# Fitting a nanobody to the helical face of a DUF406 protein

How can a binder cover a surface where charged and greasy side chains sit side by side? Burying a hydrophobic group is usually favorable, but burying its charged neighbor strips away water at a cost that a polar partner must repay. The target here, a DUF406 domain-containing protein from Vibrionaceae, poses this problem across a helical face and an adjoining strand.

Target sequence: MTIEKEEYQVCDACGVSAEMGFIIKENDDTADVKVFANGKDALEIELSNYLALAKEVNANYKVETTPVNADSTELTARIQFECSAEKLIFELRSRSLAK

Starting nanobody: QVQLVESGGALVQPGGSLRLSCAASGFDPDKYIFRWYRQAPGKEREWVAAIWWLVPLTTYEDSVKGRFTISRDDARNTVYLQMNSLKPEDTAVYYCAALPVGPPYRGADPSDYIHWGQGTQVTVSS

Co-folded model of the target and the binder:
């Protein structure tokens, strides 16, 4: 018999089904994104494409980024959605942005 | 066509506060990153802070973190820079800039597309 708590917190509307007490949503709802380009401006332009895509999935996501400067070639962003389904949709759709 | 007009530059005493405004027009805000830059006499222009209109993401240069806050007013299409605990080394001309983003700009040279304001002078007397 499986006693595994289920992840039923999939979005704002799905919060009504949260009585099962599944607890691991923090790790299941955060996507890590790496962006590669030469310099701060190019990195932030590429990041903005990912942020626009994330907004299409759910406008209420949260994001943190690593600092970048004119010499940077990489930017890392953590994008936290409201549920694991949103993260998975974002990750699937964002594959077309990766190089 | 994006137009940016800064205001609010003044002479202030060390430890004082000042709020700069950047009124923006002729744009779709979701397609731009707005930034403040500053340039002190004899120095290169340096980035200070940024705000994405698309999402509530702000970033700051290390020397201004905790003292400066970038914000926006959607109804007035205005970006602000609240500057607290001002120091003489904050003396500079402050520039508002808008960097377009989105698919047409992937791989493009951003220097051809950045919109700049005319600048506003901030002086912190020693």
């Amino acid at each position: 018999m499986t006693i595994e708590k289920e992840e039923y917190q999939v979005c704002d509307a799905c919060g009504v089904s949260a009585e099962m007490g599944f607890i691991i949503k923090e790790n299941d709802d955060t996507a890590d994104v790496k962006v590669f380009a030469n310099g701060k401006d190019a990195l932030e332009i590429e990041l903005s494409n990912y942020l626009a895509l994330a907004k299409e999935v759910n406008a209420n996501y949260k994001v943190e980024t690593t600092p970048v400067n004119a010499d940077s070639t990489e930017l890392t962003a953590r994008i936290q959605f409201e549920c694991s389904a949103e993260k998975l949709i974002f990750e699937l759709r964002s594959r077309s942005l990766a190089k | 066509q994006v137009q940016l007009v800064e205001s609010g530059g003044a002479l202030v005493q060390p430890g004082g506060s000042l709020r700069l405004s950047c009124a923006a027009s002729g744009f779709d805000p979701d397609k731009y990153i707005f930034r403040w830059y500053r340039q002190a006499p004899g120095k290169e222009r340096e980035w200070v802070a940024a705000i994405w209109w698309l999402v509530p993401l702000t970033t700051y240069e290390d020397s201004v973190k905790g003292r400066f806050t970038i914000s926006r007013d959607d109804a007035r299409n205005t970006v602000y820079l609240q500057m607290n605990s001002l120091k003489p080394e904050d003396t500079a001309v402050y520039y508002c800039a808008a960097l377009p983003v989105g698919p047409p700009y992937r791989g493009a040279d951003p220097s051809d597309y950045i919109h700049w304001g005319q600048g506003t002078q901030v002086t912190v007397s020693s």

Residues are numbered sequentially along each chain, without an antibody numbering scheme. All structures and binding outcomes below come from computation, and none has been measured. Each step makes one or more swaps in the incumbent, the best nanobody so far, and is judged against it.

## 1. W52Y

W52Y, in CDR2, is expected to reduce affinity sharply. The tryptophan lies against target E44 and L51 and hydrogen-bonds to S48, whereas the tyrosine variant cannot be placed reliably. Tyrosine is also aromatic and can donate a hydrogen bond, so the particular size and geometry of the indole ring probably matter.

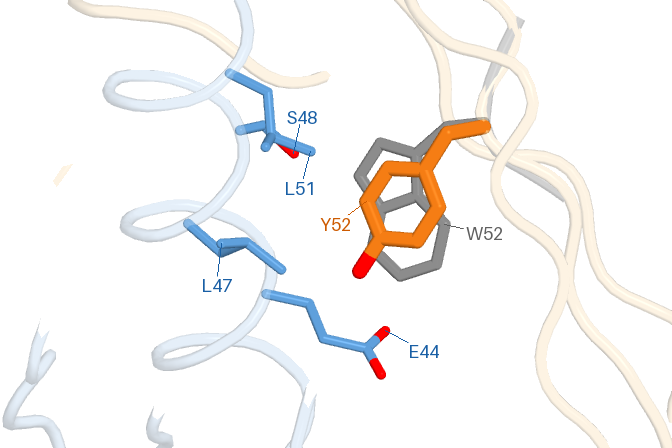
W52Y overlaid on the incumbent's pose, with the old side chain gray, the new one orange, and target E44, L47, S48 and L51 blue. In every panel, a dashed line is a polar contact in that particular model; the discussion ignores those that don't recur across predictions.

## 2. W52S + Y105F

Together, W52S + Y105F underperform badly in silico and yield no dependable binding mode. Serine removes the ring that covers target E44 and L51, while phenylalanine drops a hydroxyl from a CDR3 residue that only grazes target I45. The lost indole is the likelier cause, though the pair does not separate the effects.

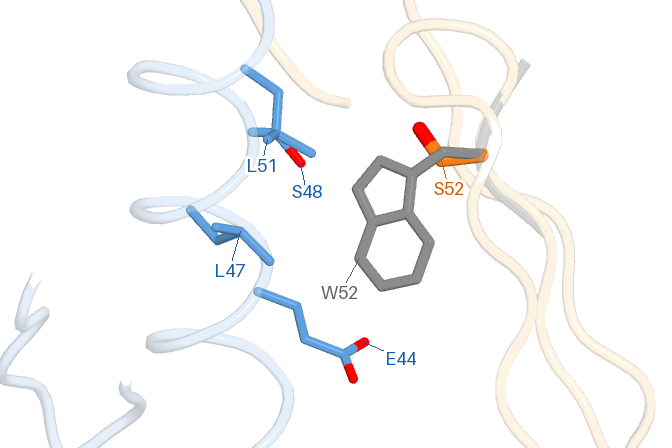
W52S laid onto the incumbent's pose, beside target E44, L47, S48 and L51.

## 3. I33T

The CDR1 swap I33T is predicted to destabilize the complex severely. Isoleucine rests against target E44, and with threonine the docking becomes uncertain. Glutamate has a hydrocarbon stem beneath its charge, which the smaller, more polar threonine may cover poorly.

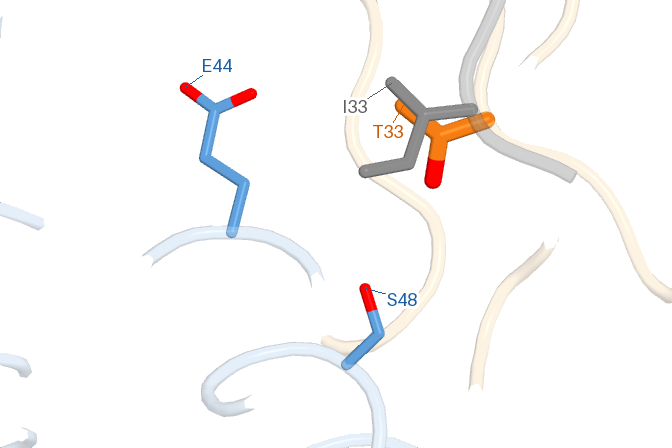
I33T superimposed on the incumbent's pose, near target E44 and S48.

## 4. L99I

A large loss of affinity is expected from L99I in CDR3. Leucine contacts target D41 and I45, but its isomer gives no trustworthy placement. Isoleucine branches closer to the backbone, which suggests that this position needs the right shape as well as hydrophobicity.

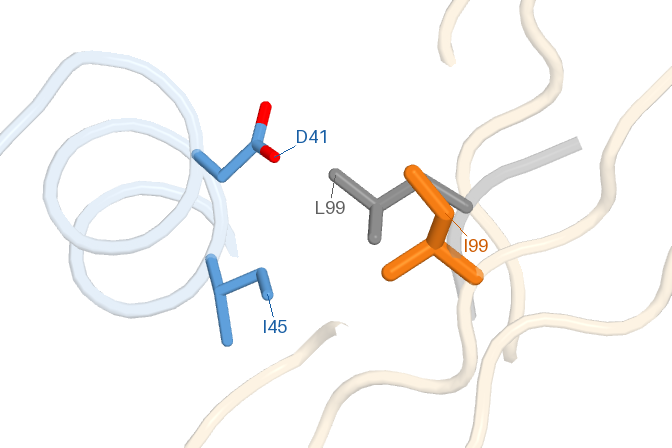
L99I with target D41 and I45.

## 5. L99K

L99K greatly underperforms the incumbent in silico. Lysine could in principle pair with target D41, yet no convincing complex emerges. Its flexible, charged chain is presumably a poor substitute for leucine against target I45.

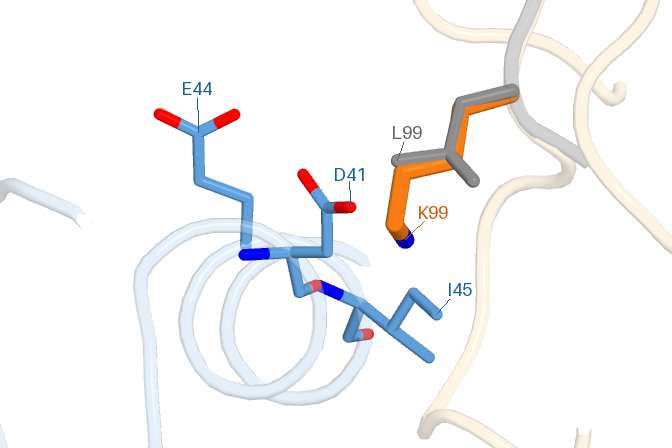
L99K overlaid on the incumbent's pose, with target D41, E44 and I45.

## 6. V101I

V101I, in CDR3, is expected to enhance affinity and is carried forward. Valine touches target I45 and S48, while the longer isoleucine settles on S48.

Elsewhere, binder V55 gains target L51 and binder P110 gains target A42. Binder W52 and L54 lose touch with L51, and binder D30 gives up its salt bridge to target K55. The benefit may therefore reflect a resettling of the whole interface.

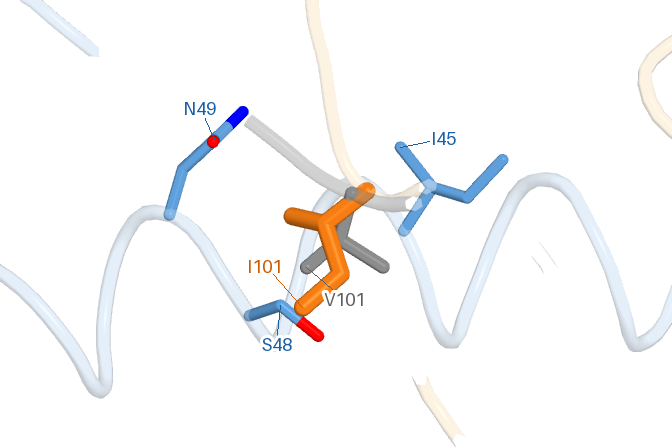
V101I beside target I45, S48 and N49.

## 7. R35N

With R35N in CDR1, the complex is predicted to be far less stable. Arginine forms salt bridges with target D41 and E44, and the asparagine variant finds no reliable orientation. Short and neutral, asparagine probably leaves these acids without a countercharge.

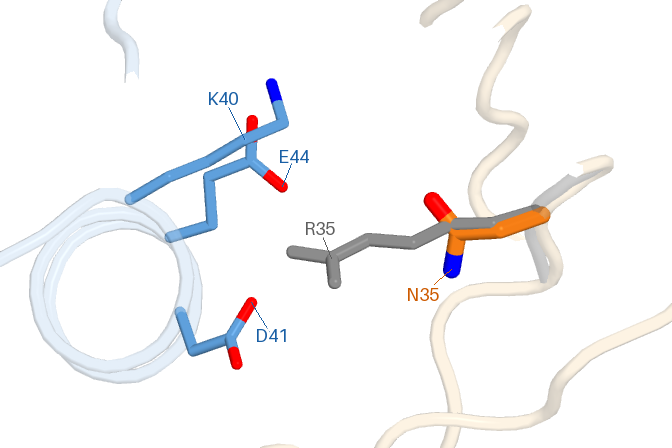
R35N laid onto the incumbent's pose, with target K40, D41 and E44.

## 8. P110V

Predicted affinity is essentially unchanged by P110V, so the incumbent stays. This CDR3 proline meets target D41, A42 and I45, of which valine keeps only I45. Binder L99 also loses I45, but binder W52 and L54 regain target L51, and binder R106 reaches target N49. The gains and losses plausibly cancel.

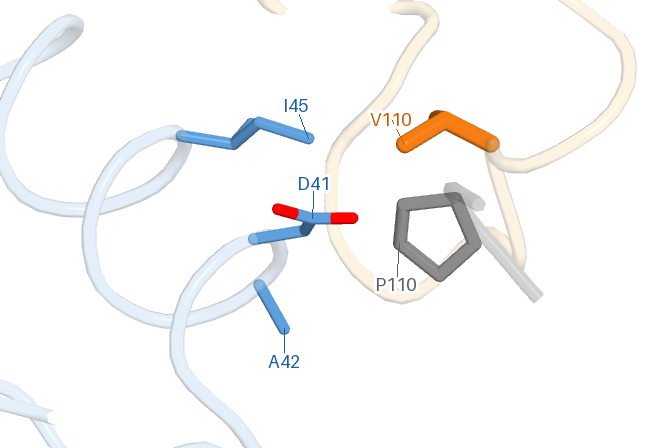
P110V next to target D41, A42 and I45.

## 9. V55L + L99D

The pair V55L + L99D is expected to reduce affinity steeply. In the incumbent, V55 of CDR2 touches target L51 and Y61, and L99 touches target D41 and I45. The variant has no credible pose. Placing aspartate beside D41 invites repulsion, although the extra bulk at position 55 could contribute.

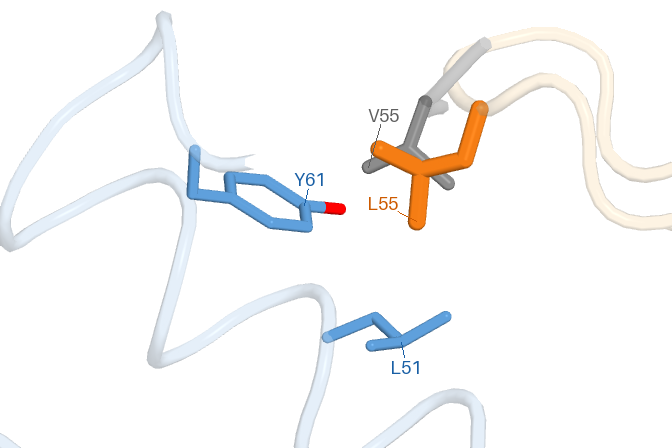
V55L with target L51 and Y61.

## 10. I101A

In silico, I101A underperforms by a wide margin. Alanine contacts target I45 in place of isoleucine's contact with S48, and target L51 exchanges binder V55 for W52 and L54. These shifts hardly explain so large a drop, but together with step 6 they suggest that position 101 benefits from reach.

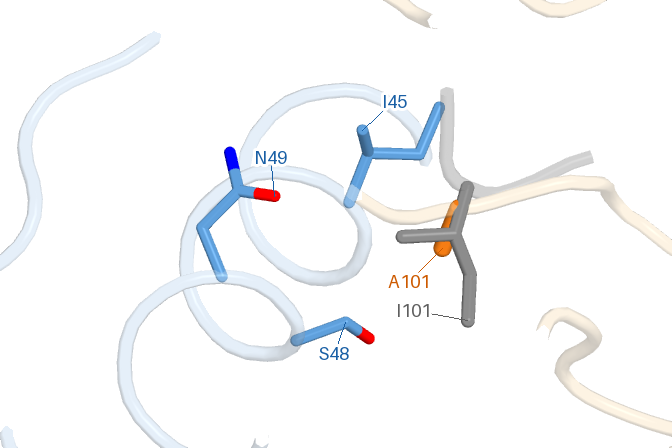
I101A near target I45, S48 and N49.

## 11. I101P + Y105L

Combining I101P + Y105L is predicted to destabilize the complex greatly. The resulting pose is too uncertain to show what replaces the contact of binder I101 with target S48, or the light touch of binder Y105 on target I45. Proline may distort CDR3 by restricting its backbone, but neither swap is tested alone.

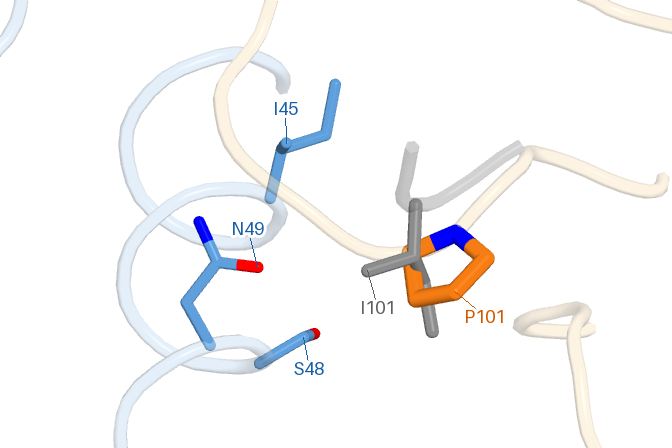
I101P superimposed on the incumbent's pose, beside target I45, S48 and N49.

## 12. L57I + I114E

L57I + I114E heavily underperforms in silico, leaving no well-defined complex. In the incumbent, L57 of CDR2 lies on target strand residues V63 and T65, while I114 of CDR3 skims target D41. Altered branching could spoil the strand contact, glutamate could repel D41, or both.

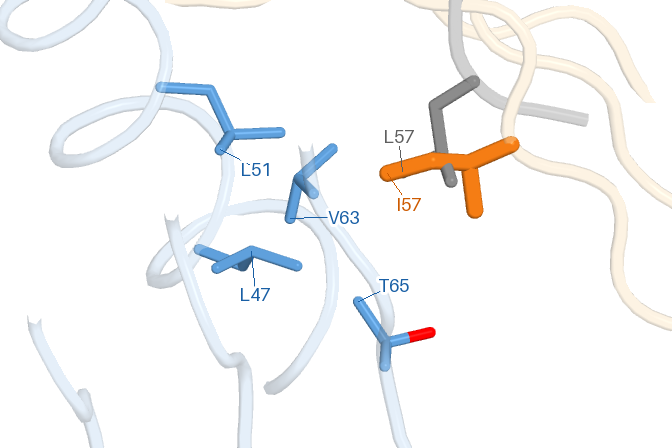
L57I among target L47, L51, V63 and T65.

## 13. W52T

Affinity is expected to fall drastically with W52T. The incumbent's tryptophan contacts target E44 and hydrogen-bonds to S48, while the threonine variant cannot be positioned with confidence. As with tyrosine and serine, a hydroxyl seems unable to stand in for the broad indole.

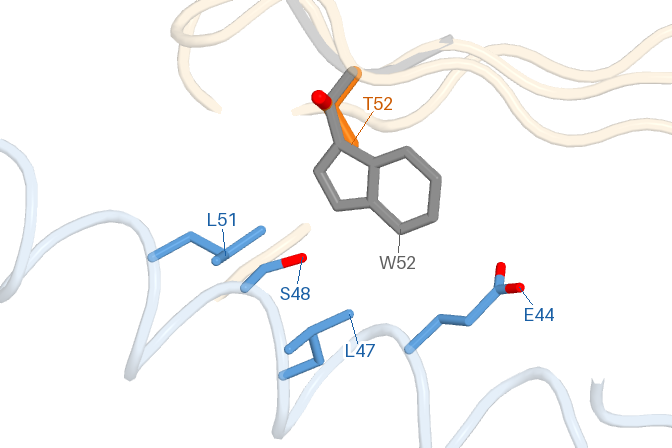
W52T overlaid on the incumbent's pose, with target E44, L47, S48 and L51.

## 14. L54D

The CDR2 swap L54D is predicted to stabilize the complex, and it joins V101I in the incumbent. Leucine touches target A52 and makes a backbone hydrogen bond with target K55. Aspartate instead lies against K55 and forms a salt bridge with it. Binder V55 also gains K55, and binder L57 gains target L51. Charge pairing is a likely reason for the benefit, perhaps helped by a closer fit of the loop.

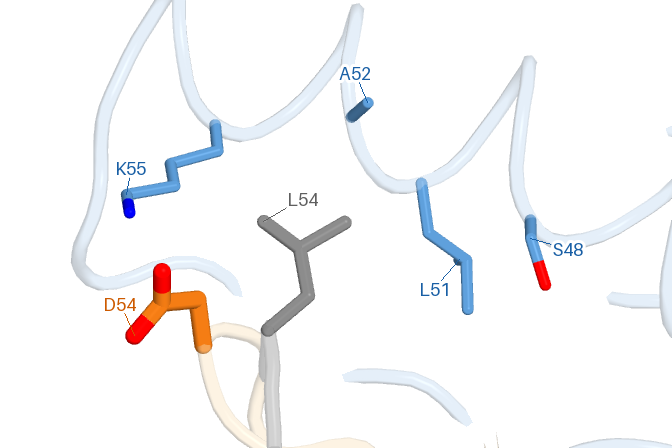
L54D with target S48, L51, A52 and K55.

## 15. P100Y

P100Y, in CDR3, underperforms the incumbent in silico. Proline and tyrosine alike only brush target I45, so the contacts do not explain the decline. Proline's rigidity may help to position its neighbors in the loop.

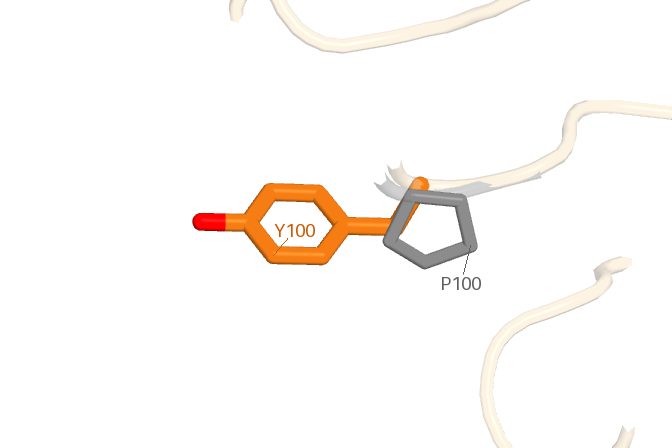
P100Y, with no target residue near enough to be drawn.

## 16. V55A + I101K

V55A + I101K outperforms the incumbent in silico and takes its place. Alanine keeps target L51 but releases K55 and Y61, while lysine preserves the contact with target S48. Binder P56 gains target V63, and binder L57 loses L51.

The smaller alanine may let CDR2 shift toward the strand, and lysine's long stem may supply the reach that alanine lacks at position 101. Neither swap can be credited separately.

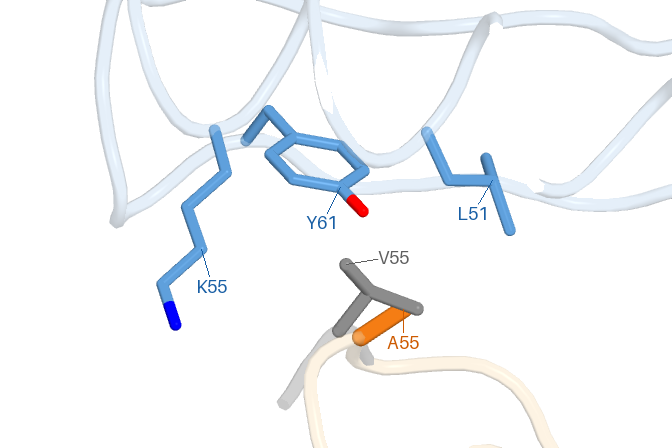
V55A beside target L51, K55 and Y61.

## 17. L99E

Strong destabilization of the complex is predicted for L99E. Leucine's fit against target D41 and I45 gives way to an unresolved binding mode. Repulsion from D41 may contribute, but lysine and isoleucine also fare badly, so the common cause is probably the loss of leucine's nonpolar shape.

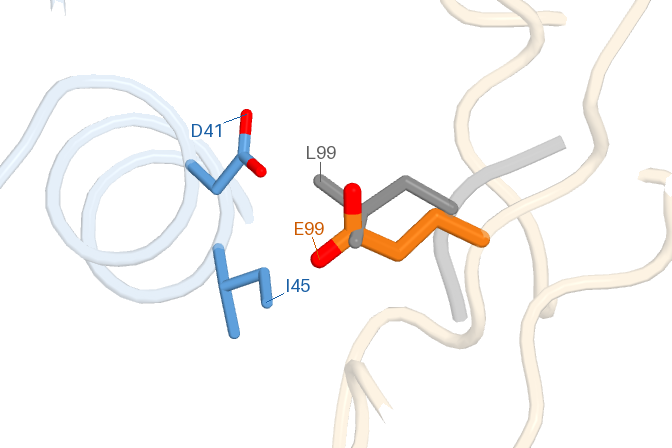
L99E next to target D41 and I45.

## 18. P56I

P56I is expected to reduce affinity substantially. This CDR2 proline nestles against target Y61 and V63, and the isoleucine variant has no reliable placement. The ring may both shape the loop and offer a compact contact surface, a combination that isoleucine cannot easily reproduce.

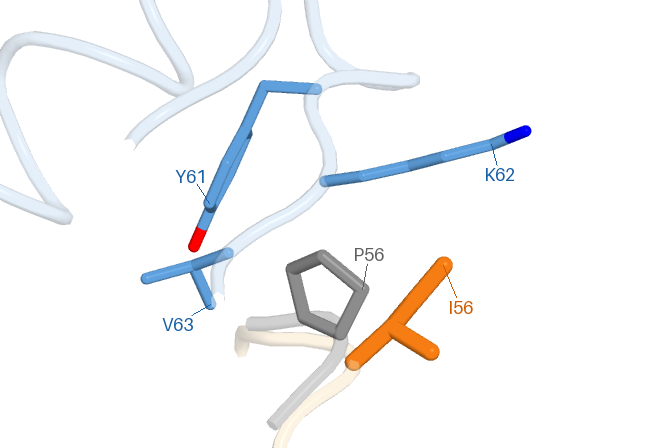
P56I with target Y61, K62 and V63.

## What this target wants from a binder

The best design is the incumbent from step 16. It differs from the start by L54D + V55A + V101K and far outperforms it in silico, with a confidently predicted interface.

Final sequence: QVQLVESGGALVQPGGSLRLSCAASGFDPDKYIFRWYRQAPGKEREWVAAIWWDAPLTTYEDSVKGRFTISRDDARNTVYLQMNSLKPEDTAVYYCAALPKGPPYRGADPSDYIHWGQGTQVTVSS

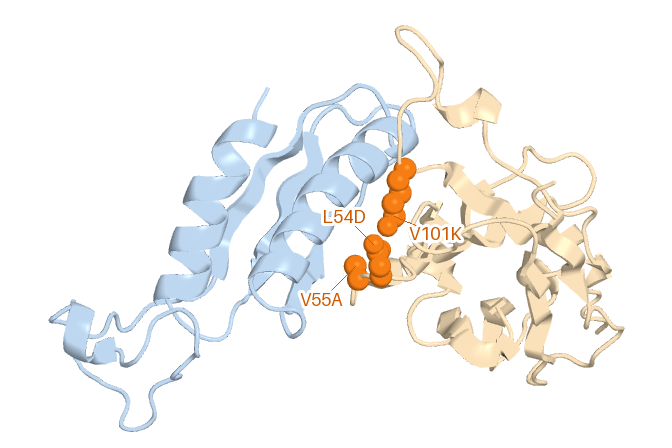
The whole final complex, with the target pale blue, the binder pale orange and the side chains that differ from the start as orange spheres.

On the helical face, the predictions favor a countercharge surrounded by well-fitted nonpolar groups. Binder R35 pairs with target D41 and E44, binder I33 covers E44, and binder L99 and P110 cover target D41 and I45. The indole of binder W52 spans target E44 and L51 and hydrogen-bonds to S48. Framework W47, which is never varied, meets target K40.

Toward the strand, the predictions favor keeping binder P56 and L57 against target Y61, V63 and T65. A longer side chain is preferred at binder position 101, beside target S48, and alanine suits position 55 at least in company with K101. Aspartate is favored over leucine at position 54, although its salt bridge to target K55 does not appear among the final modelled contacts.

The predictions argue against shrinking binder W52, I33 or residue 101, neutralizing R35, or giving L99 a charge or different branching. They also favor retaining P56 and P100, whereas position 110 tolerates valine. Even swaps that look conservative can carry a large predicted cost on this surface, so shape deserves as much attention as charge.